The starting design is a 91-residue minibinder that lays its beta sheet against strands and nearby loops of its target, the copper chaperone PCu(A)C from unclassified Gammaproteobacteria.

Target sequence: MKNIFITLALFFSIHAHAFMSGLDDRRDTHGSLEIVGAYIPLGPEGMVNAGYMKLNNTSDTDITLHYITSPVYDAVQIHSTIQKNGVAKMVHAKNLVIPAKGSVALEPGGSHLMLMGPRRNIKEGDEILAIAFGDHEKRYMLKFLVVDPRKQSAQDTQHQHHNH

Starting design: SLERKVDRLAEKIERELRREGIRPDIRAEVYPDDEYMDIKLHIGDADVDKAKRVIRGAVGKKDLLDLGLESTDVHIIDKDGNRNVVRIEKN

Modelled complex:
Amino acid sequence: MKNIFITLALFFSIHAHAFMSGLDDRRDTHGSLEIVGAYIPLGPEGMVNAGYMKLNNTSDTDITLHYITSPVYDAVQIHSTIQKNGVAKMVHAKNLVIPAKGSVALEPGGSHLMLMGPRRNIKEGDEILAIAFGDHEKRYMLKFLVVDPRKQSAQDTQHQHHNH
Amino acid sequence: SLERKVDRLAEKIERELRREGIRPDIRAEVYPDDEYMDIKLHIGDADVDKAKRVIRGAVGKKDLLDLGLESTDVHIIDKDGNRNVVRIEKN
Repeated sequence: MKNIFITLALFFSIHAHAFMSGLDDRRDTHGSLEIVGAYIPLGPEGMVNAGYMKLNNTSDTDITLHYITSPVYDAVQIHSTIQKNGVAKMVHAKNLVIPAKGSVALEPGGSHLMLMGPRRNIKEGDEILAIAFGDHEKRYMLKFLVVDPRKQSAQDTQHQHHNH
Repeated sequence: SLERKVDRLAEKIERELRREGIRPDIRAEVYPDDEYMDIKLHIGDADVDKAKRVIRGAVGKKDLLDLGLESTDVHIIDKDGNRNVVRIEKN
């Protein structure tokens, strides 16, 4: 009974987050870290982009992401706490911790990635690589789908049984 | 192959660091499908700023062109485990 509840809770949490985001089909797994629904809303050219995703840790130890980089951007910052030169009046996270057997969501209105200084134009449908570095030389390949924010909103509305 | 080219670049970096008295434990990681690679160095108690200068002098635009990359990162891990990153770019 306990093992079934623990498995169901992790399974339910992963599916619930992916279902609510409308991006639940996109999953990447790197050992104990599961990345669900990683996306970048398309914005005006040259502007800072936001990166969102859900992170599930299936291990018995915390996973800490210390540094994130992308070949497509000059810099990537975790926005919740952390100071970075050239970033406005935001508090920057030094790292992102995904608790043992837990989850973290980066979502609009909450914690997110700031993706600064794009080196090329990005378009809807592009897959953007970022690399997160954890403890003990761990690398996590994050693949963000560039989406049209209006289409994403319409998808969420359909899941809620609304007609427009 | 990309792996052989990356190995040669790592060997070049190691040679230049050793010439300057730094004995690195060096490792390269290659992800051909993602057109990505990086290099990690453990330098013990050696001078991080000196290691950065040596790497910037050793790796340039020609190396990136040979690899087909716009940029690459060299990660320097000091004796305390702190990460110090040197990004090499074409500009």

The binder's Y31 and Y36 cover a hydrophobic patch formed by the target's L129, I131 and M141, while its H75 rests against the target's Y67 and F133. Around them, the binder's D34, D38 and E89 form salt bridges with the target's K143, R139 and R119, respectively. All structures and binding effects here are computed rather than measured. Each variant is a mutation of the working design, meaning the best design so far.

Can we make H42->F without losing predicted binding?

Result: No, it drops sharply. The binder's H42, on strand 2, has no steady contact with the target, yet with phenylalanine there the complex cannot be modelled reliably. The contacts do not explain the loss. H42 stays.

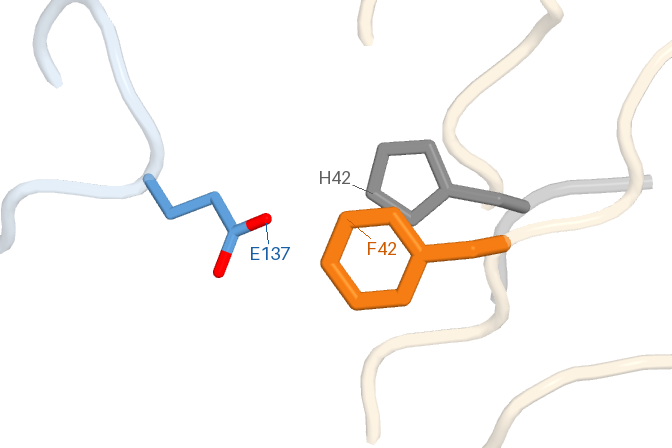
H42->F near the target's E137, with the old side chain in gray, the new one in orange and the target in blue. These views use one predicted model apiece and draw its polar contacts as dashes; the discussion ignores those that don't recur across predictions.

Does D38->F leave binding unchanged?

Result: No, predicted binding goes far down. The binder's D38, also on strand 2, pairs with the target's R139, and the variant has no convincing bound arrangement. A bulky, uncharged ring is probably a poor substitute for a carboxylate facing arginine, so D38 stays.

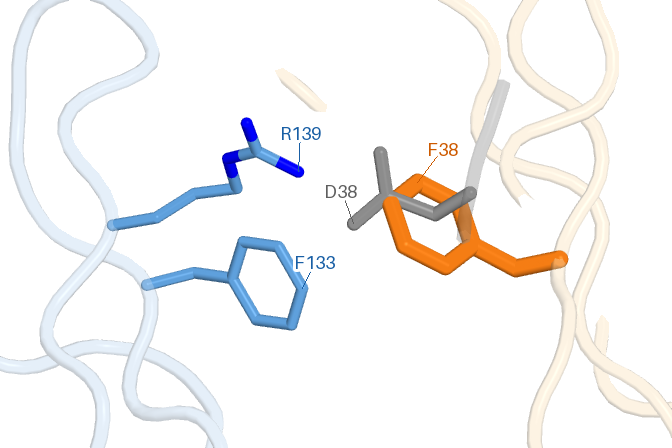
D38->F with the target's F133 and R139.

What is the predicted effect of E89->K on binding?

Result: Negligible. On strand 4, the binder's E89 forms a salt bridge with the target's R119. Lysine lies against that arginine despite their like charges and bridges to the target's D74 instead. One pairing may make up for the other. The working design keeps E89.

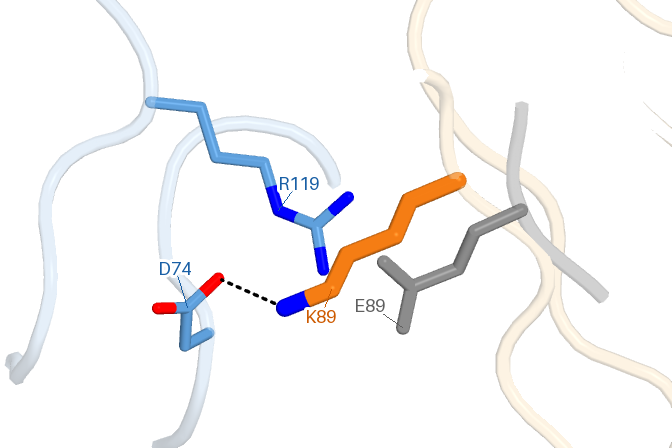
E89->K with the target's D74 and R119.

How does Y36->W fare against the working design?

Result: It is predicted to fare much worse. The binder's Y36, on strand 2, nestles against the target's L129, I131 and M141. Tryptophan can suit such nonpolar surfaces, but here it leaves the binder's placement uncertain, perhaps because the larger ring does not fit. Tyrosine stays.

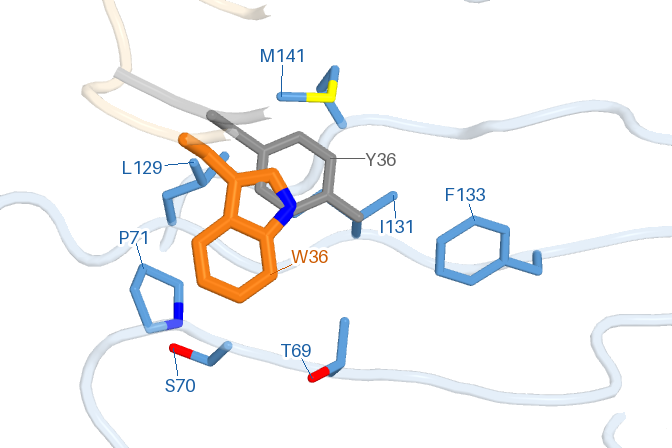
Y36->W among target residues including P71, L129, I131 and M141.

Can the A58->L variant out-bind the working design?

Result: Yes, by a wide predicted margin. Position 58 lies on the binder's helix 2, where neither alanine nor leucine keeps contact with the target. The binder shifts, however. Its Y31 leaves the target's R139 for L129 and I131, its D34 moves from the target's M141 to L129, and its Y36 lets go of the target's I131. Leucine may fill space within the binder and so alter how the sheet is presented. A58->L joins the working design.

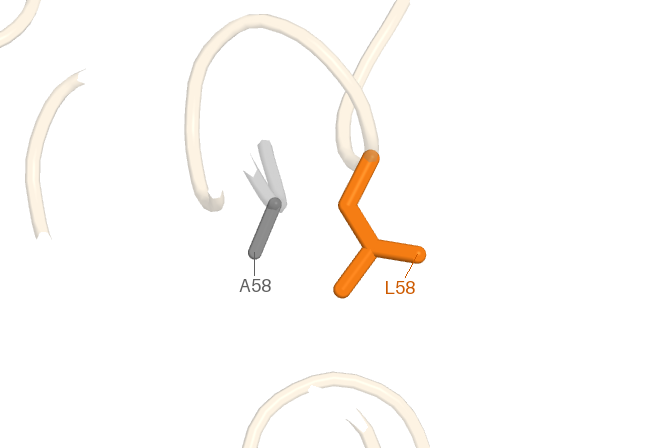
A58->L, with no target residue close enough to be drawn.

Is the R87->Y variant a stronger or weaker binder than the working design?

Result: Far weaker, according to the prediction. From strand 4, the binder's R87 hydrogen bonds to the backbone of the target's S70 and Y73, despite lying against the target's positively charged R119. Tyrosine yields no dependable model of the complex, plausibly because its hydroxyl cannot grip that loop as arginine's branched tip does. R87 stays.

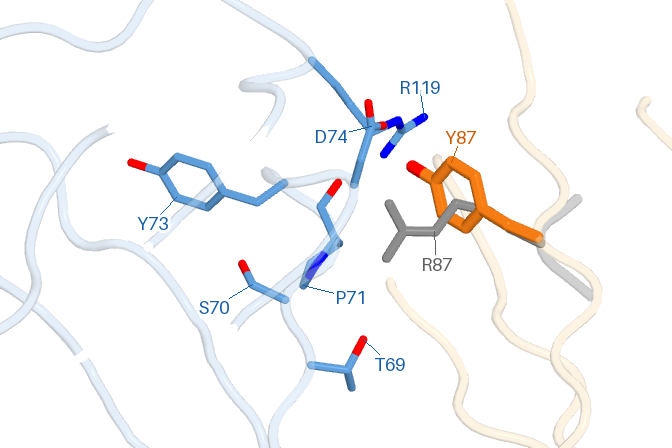
R87->Y laid onto the earlier design's pose, near target residues including S70, Y73 and R119.

Can we make R27->D without losing predicted binding?

Result: Yes, binding is expected to improve greatly. On strand 1, the binder's R27 only grazes the target's R139. Aspartate makes both a salt bridge and a backbone hydrogen bond with it, so replacing a like charge with an opposite one is the likely benefit. The binder also resettles: its D38 now lies against the target's R139, and its K40 trades a salt bridge with the target's E137 for close contact with that residue and F133. R27->D is carried forward alongside A58->L.

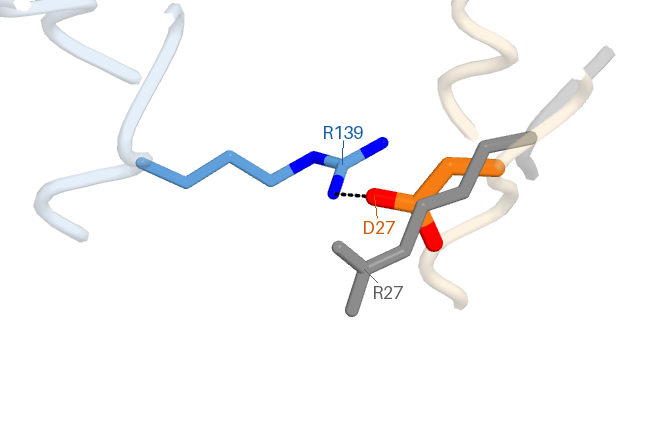
R27->D with the target's R139.

Does R87->V leave binding unchanged?

Result: No, predicted binding goes down. Valine still touches the target's R119, but its side chain cannot hydrogen bond to the backbone of the target's S70 and Y73. The binder's H75 also loses the target's Y67 and F133. Taken with the tyrosine variant, this suggests that the position needs arginine's reach and hydrogen bond donors. R87 stays.

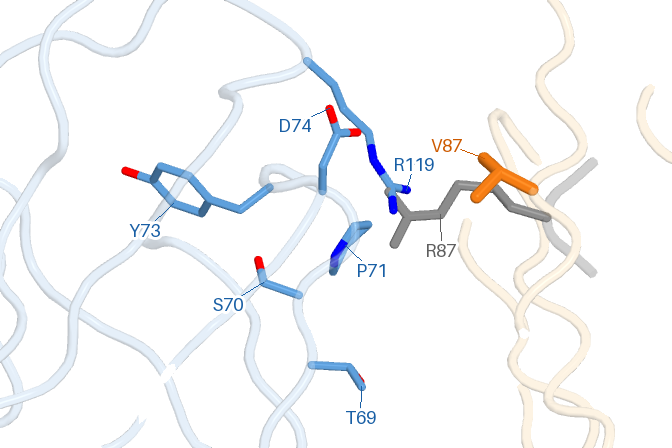
R87->V near target residues including S70, P71, Y73 and R119.

What is the predicted effect of K40->M on binding?

Result: Negligible. The binder's K40, on strand 2, lies along the target's F133, E137 and R139 and hydrogen bonds to the E137 backbone. Methionine keeps the packing against F133 and E137. That may be what matters most, or removing a positive charge near R139 may offset the lost hydrogen bond. K40 stays.

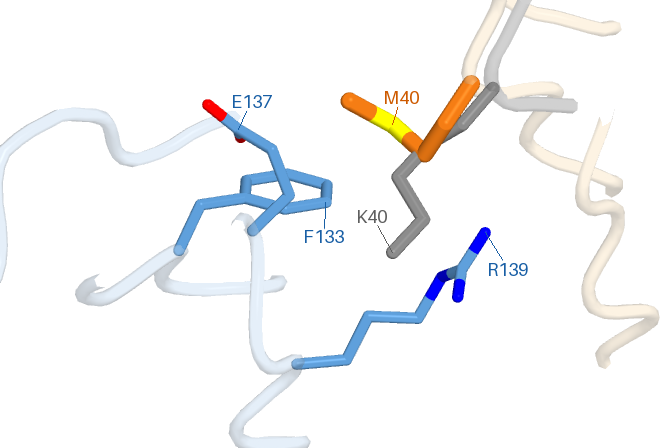
K40->M with the target's F133, E137 and R139.

How does R83->Q fare against the working design?

Result: Its predicted binding is much weaker. On strand 4, the binder's R83 leans on the target's Y67 and forms a salt bridge with the target's E137. Glutamine keeps only the Y67 contact. E137 turns to the binder's K40 and H42 and loses touch with its I77, an exchange that apparently does not compensate. R83 stays.

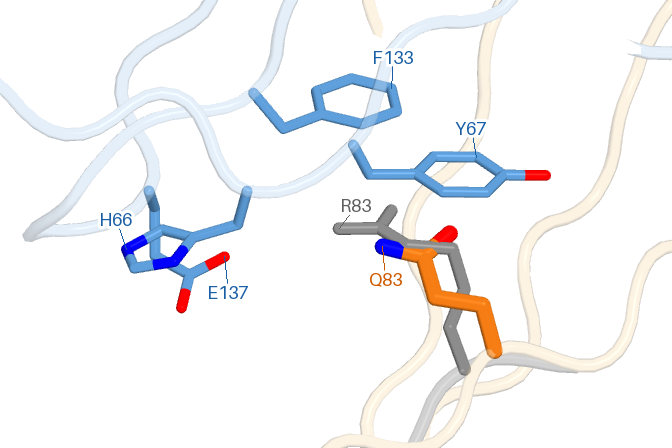
R83->Q with the target's H66, Y67, F133 and E137.

Can E89->K out-bind the working design now that it carries L58 and D27?

Result: No, the prediction is roughly a tie. The salt bridge with the target's R119 gives way to a pair of like charges, this time with no bridge to the target's D74. The original pairing therefore seems to contribute little. The mutation is not kept.

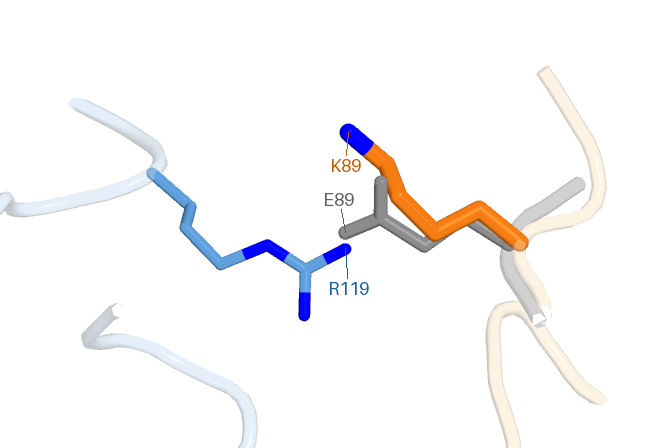
E89->K with the target's R119.

Does E89->Q leave the binder holding the target more or less tightly than the working design?

Result: Neither, as modelled binding is about equal. Glutamine resembles glutamate in shape but is neutral, and it replaces the salt bridge to the target's R119 with a hydrogen bond and close packing. The negative charge again looks dispensable. The working design is unchanged.

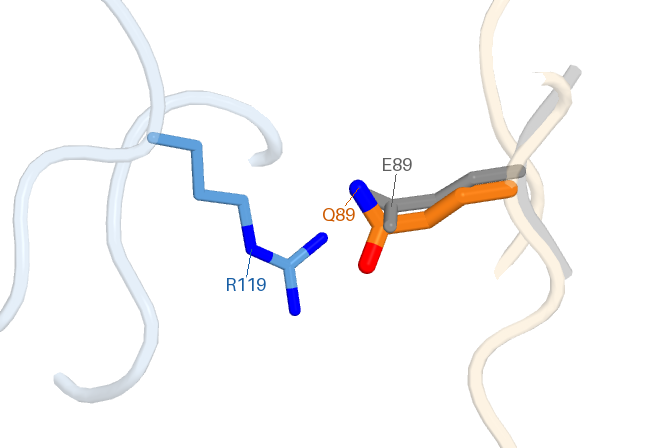
E89->Q with the target's R119.

Can we make I77->N without losing predicted binding?

Result: No, binding is expected to drop. The binder's I77, on strand 3, rests against the target's E137, and asparagine hydrogen bonds to it instead. Meanwhile, the binder's R83 loses its bridge to E137, and its H75 parts from the target's Y67 and F133. The new hydrogen bond may come at the cost of a better arrangement around it. I77 stays.

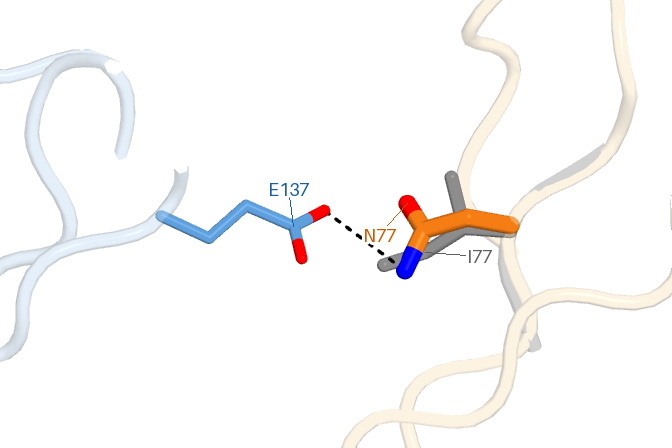
I77->N with the target's E137, the old binder laid onto the new pose.

Does D38->P leave binding unchanged?

Result: No, predicted binding falls steeply. The binder's D38 both touches and pairs with the target's R139, whereas the proline variant cannot be placed with confidence. Like phenylalanine, proline removes the negative charge, and its lack of a backbone NH may also disrupt strand 2. D38 stays.

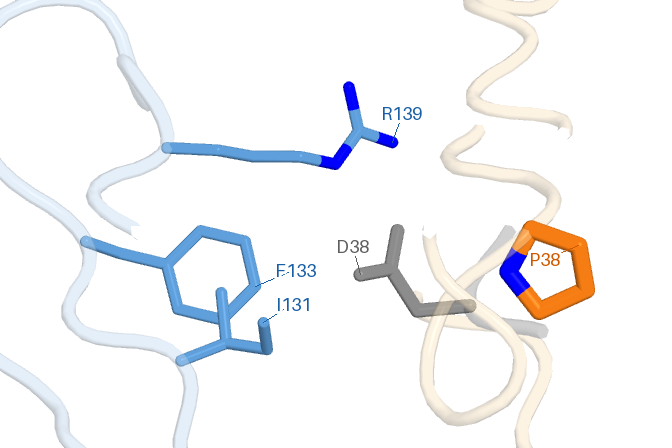
D38->P laid onto the earlier design's pose, with the target's I131, F133 and R139.

What is the predicted effect of E89->Y on binding?

Result: Negligible. Tyrosine gives up the salt bridge and simply lies against the target's R119, while the binder's R87 moves off R119 and gains a hydrogen bond to the target's D74 backbone. With acidic, basic, neutral and aromatic side chains faring alike, position 89 appears permissive. E89 stays.

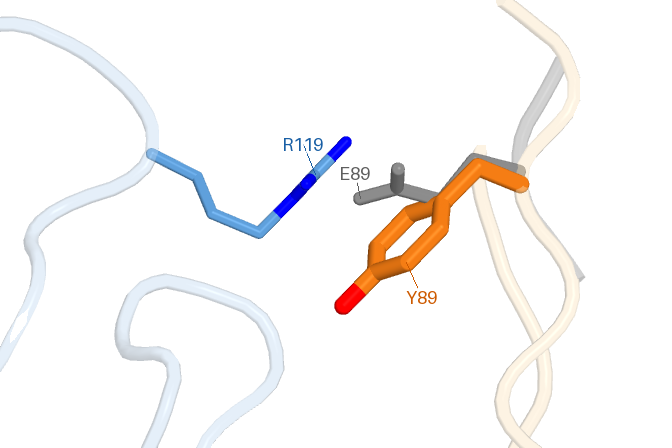
E89->Y with the target's R119.

How does R83->K fare against the working design?

Result: It is predicted to fare much worse. Lysine preserves the positive charge and the contact with the target's Y67, but not the bridge to the target's E137. As with glutamine, E137 engages the binder's K40 and H42 and leaves its I77. Charge alone seems insufficient without arginine's length and broad guanidinium group. R83 stays.

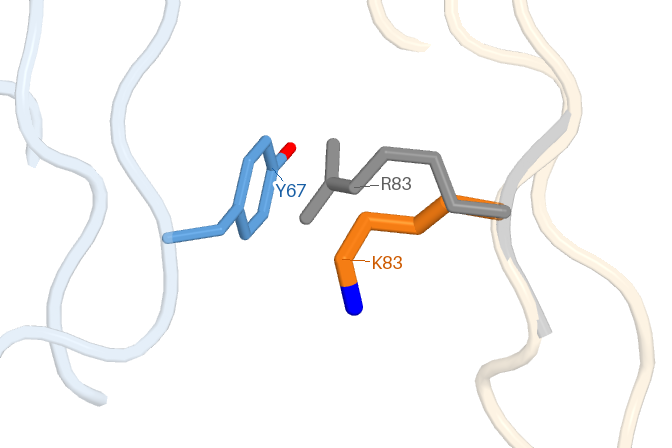
R83->K with the target's Y67, the old binder laid onto the new pose.

Can the A28->D variant out-bind the working design?

Result: No, it is predicted to fall far short. The binder's A28, on strand 1, only brushes the target's R139, and aspartate gives no reliable bound structure. Side chains alternate faces along a strand, so with the binder's D27 and E29 facing the target, this mutation may push a charge into the binder's own core. A28 stays.

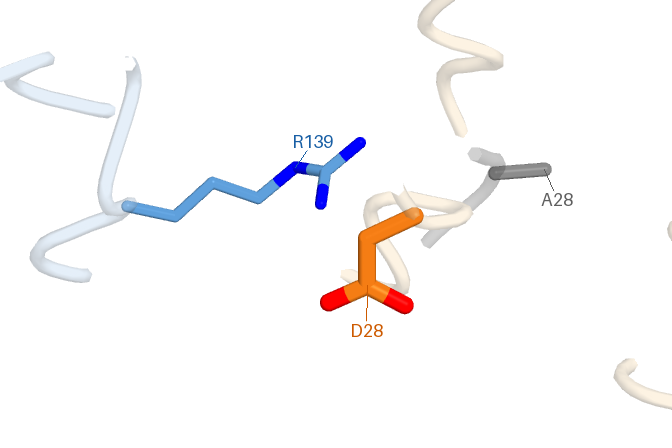
A28->D laid onto the earlier design's pose, with the target's R139.

Does Y31->F tighten or loosen the working design's hold on the target?

Result: Neither, as predicted binding is about the same. From the binder's strand 1, either ring covers the target's L129, I131 and M141. This suggests that the ring does the work and the hydroxyl adds little. Y31 stays.

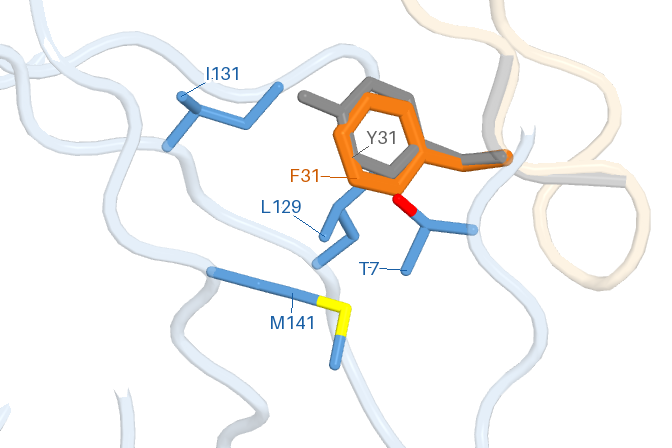
Y31->F with the target's T7, L129, I131 and M141, the old binder laid onto the new pose.

The best design overall carries A58->L and R27->D. It is predicted to bind far better than the starting design, and its interface is modelled with confidence.

Final design: SLERKVDRLAEKIERELRREGIRPDIDAEVYPDDEYMDIKLHIGDADVDKAKRVIRGLVGKKDLLDLGLESTDVHIIDKDGNRNVVRIEKN

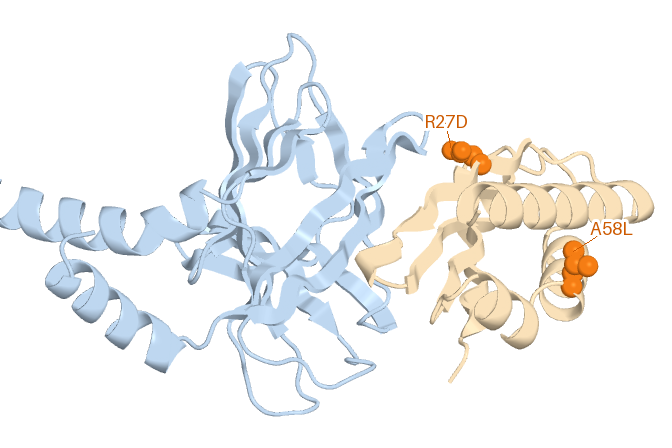
The whole final complex, with the target in pale blue, the binder in pale orange and the side chains that differ from the start as orange spheres.

For this target, the predictions favor a sheet that meets the target's R139 with acidic side chains, here the binder's D27 and D38. They favor arginine at binder position 83, spanning the target's Y67 and E137, and at position 87, reaching the backbone of the target's S70 and Y73. Nearby, isoleucine is preferred to asparagine at binder position 77, in an arrangement that keeps the binder's H75 against the target's Y67 and F133.

The hydrophobic patch around the target's L129 is matched by modestly sized aromatic rings: tyrosine or phenylalanine at binder position 31, and tyrosine at 36. Away from the interface, leucine is strongly favored over alanine at binder position 58. There is room to vary binder position 89, and position 40 accepts methionine as well as lysine.

In the binder, the predictions argue against replacing D38, R83 or R87, even with a swap as mild as R83->K, and against enlarging Y36 to tryptophan. They also disfavor aspartate at 28 and phenylalanine at 42, although the original residues there have little or no contact with the target.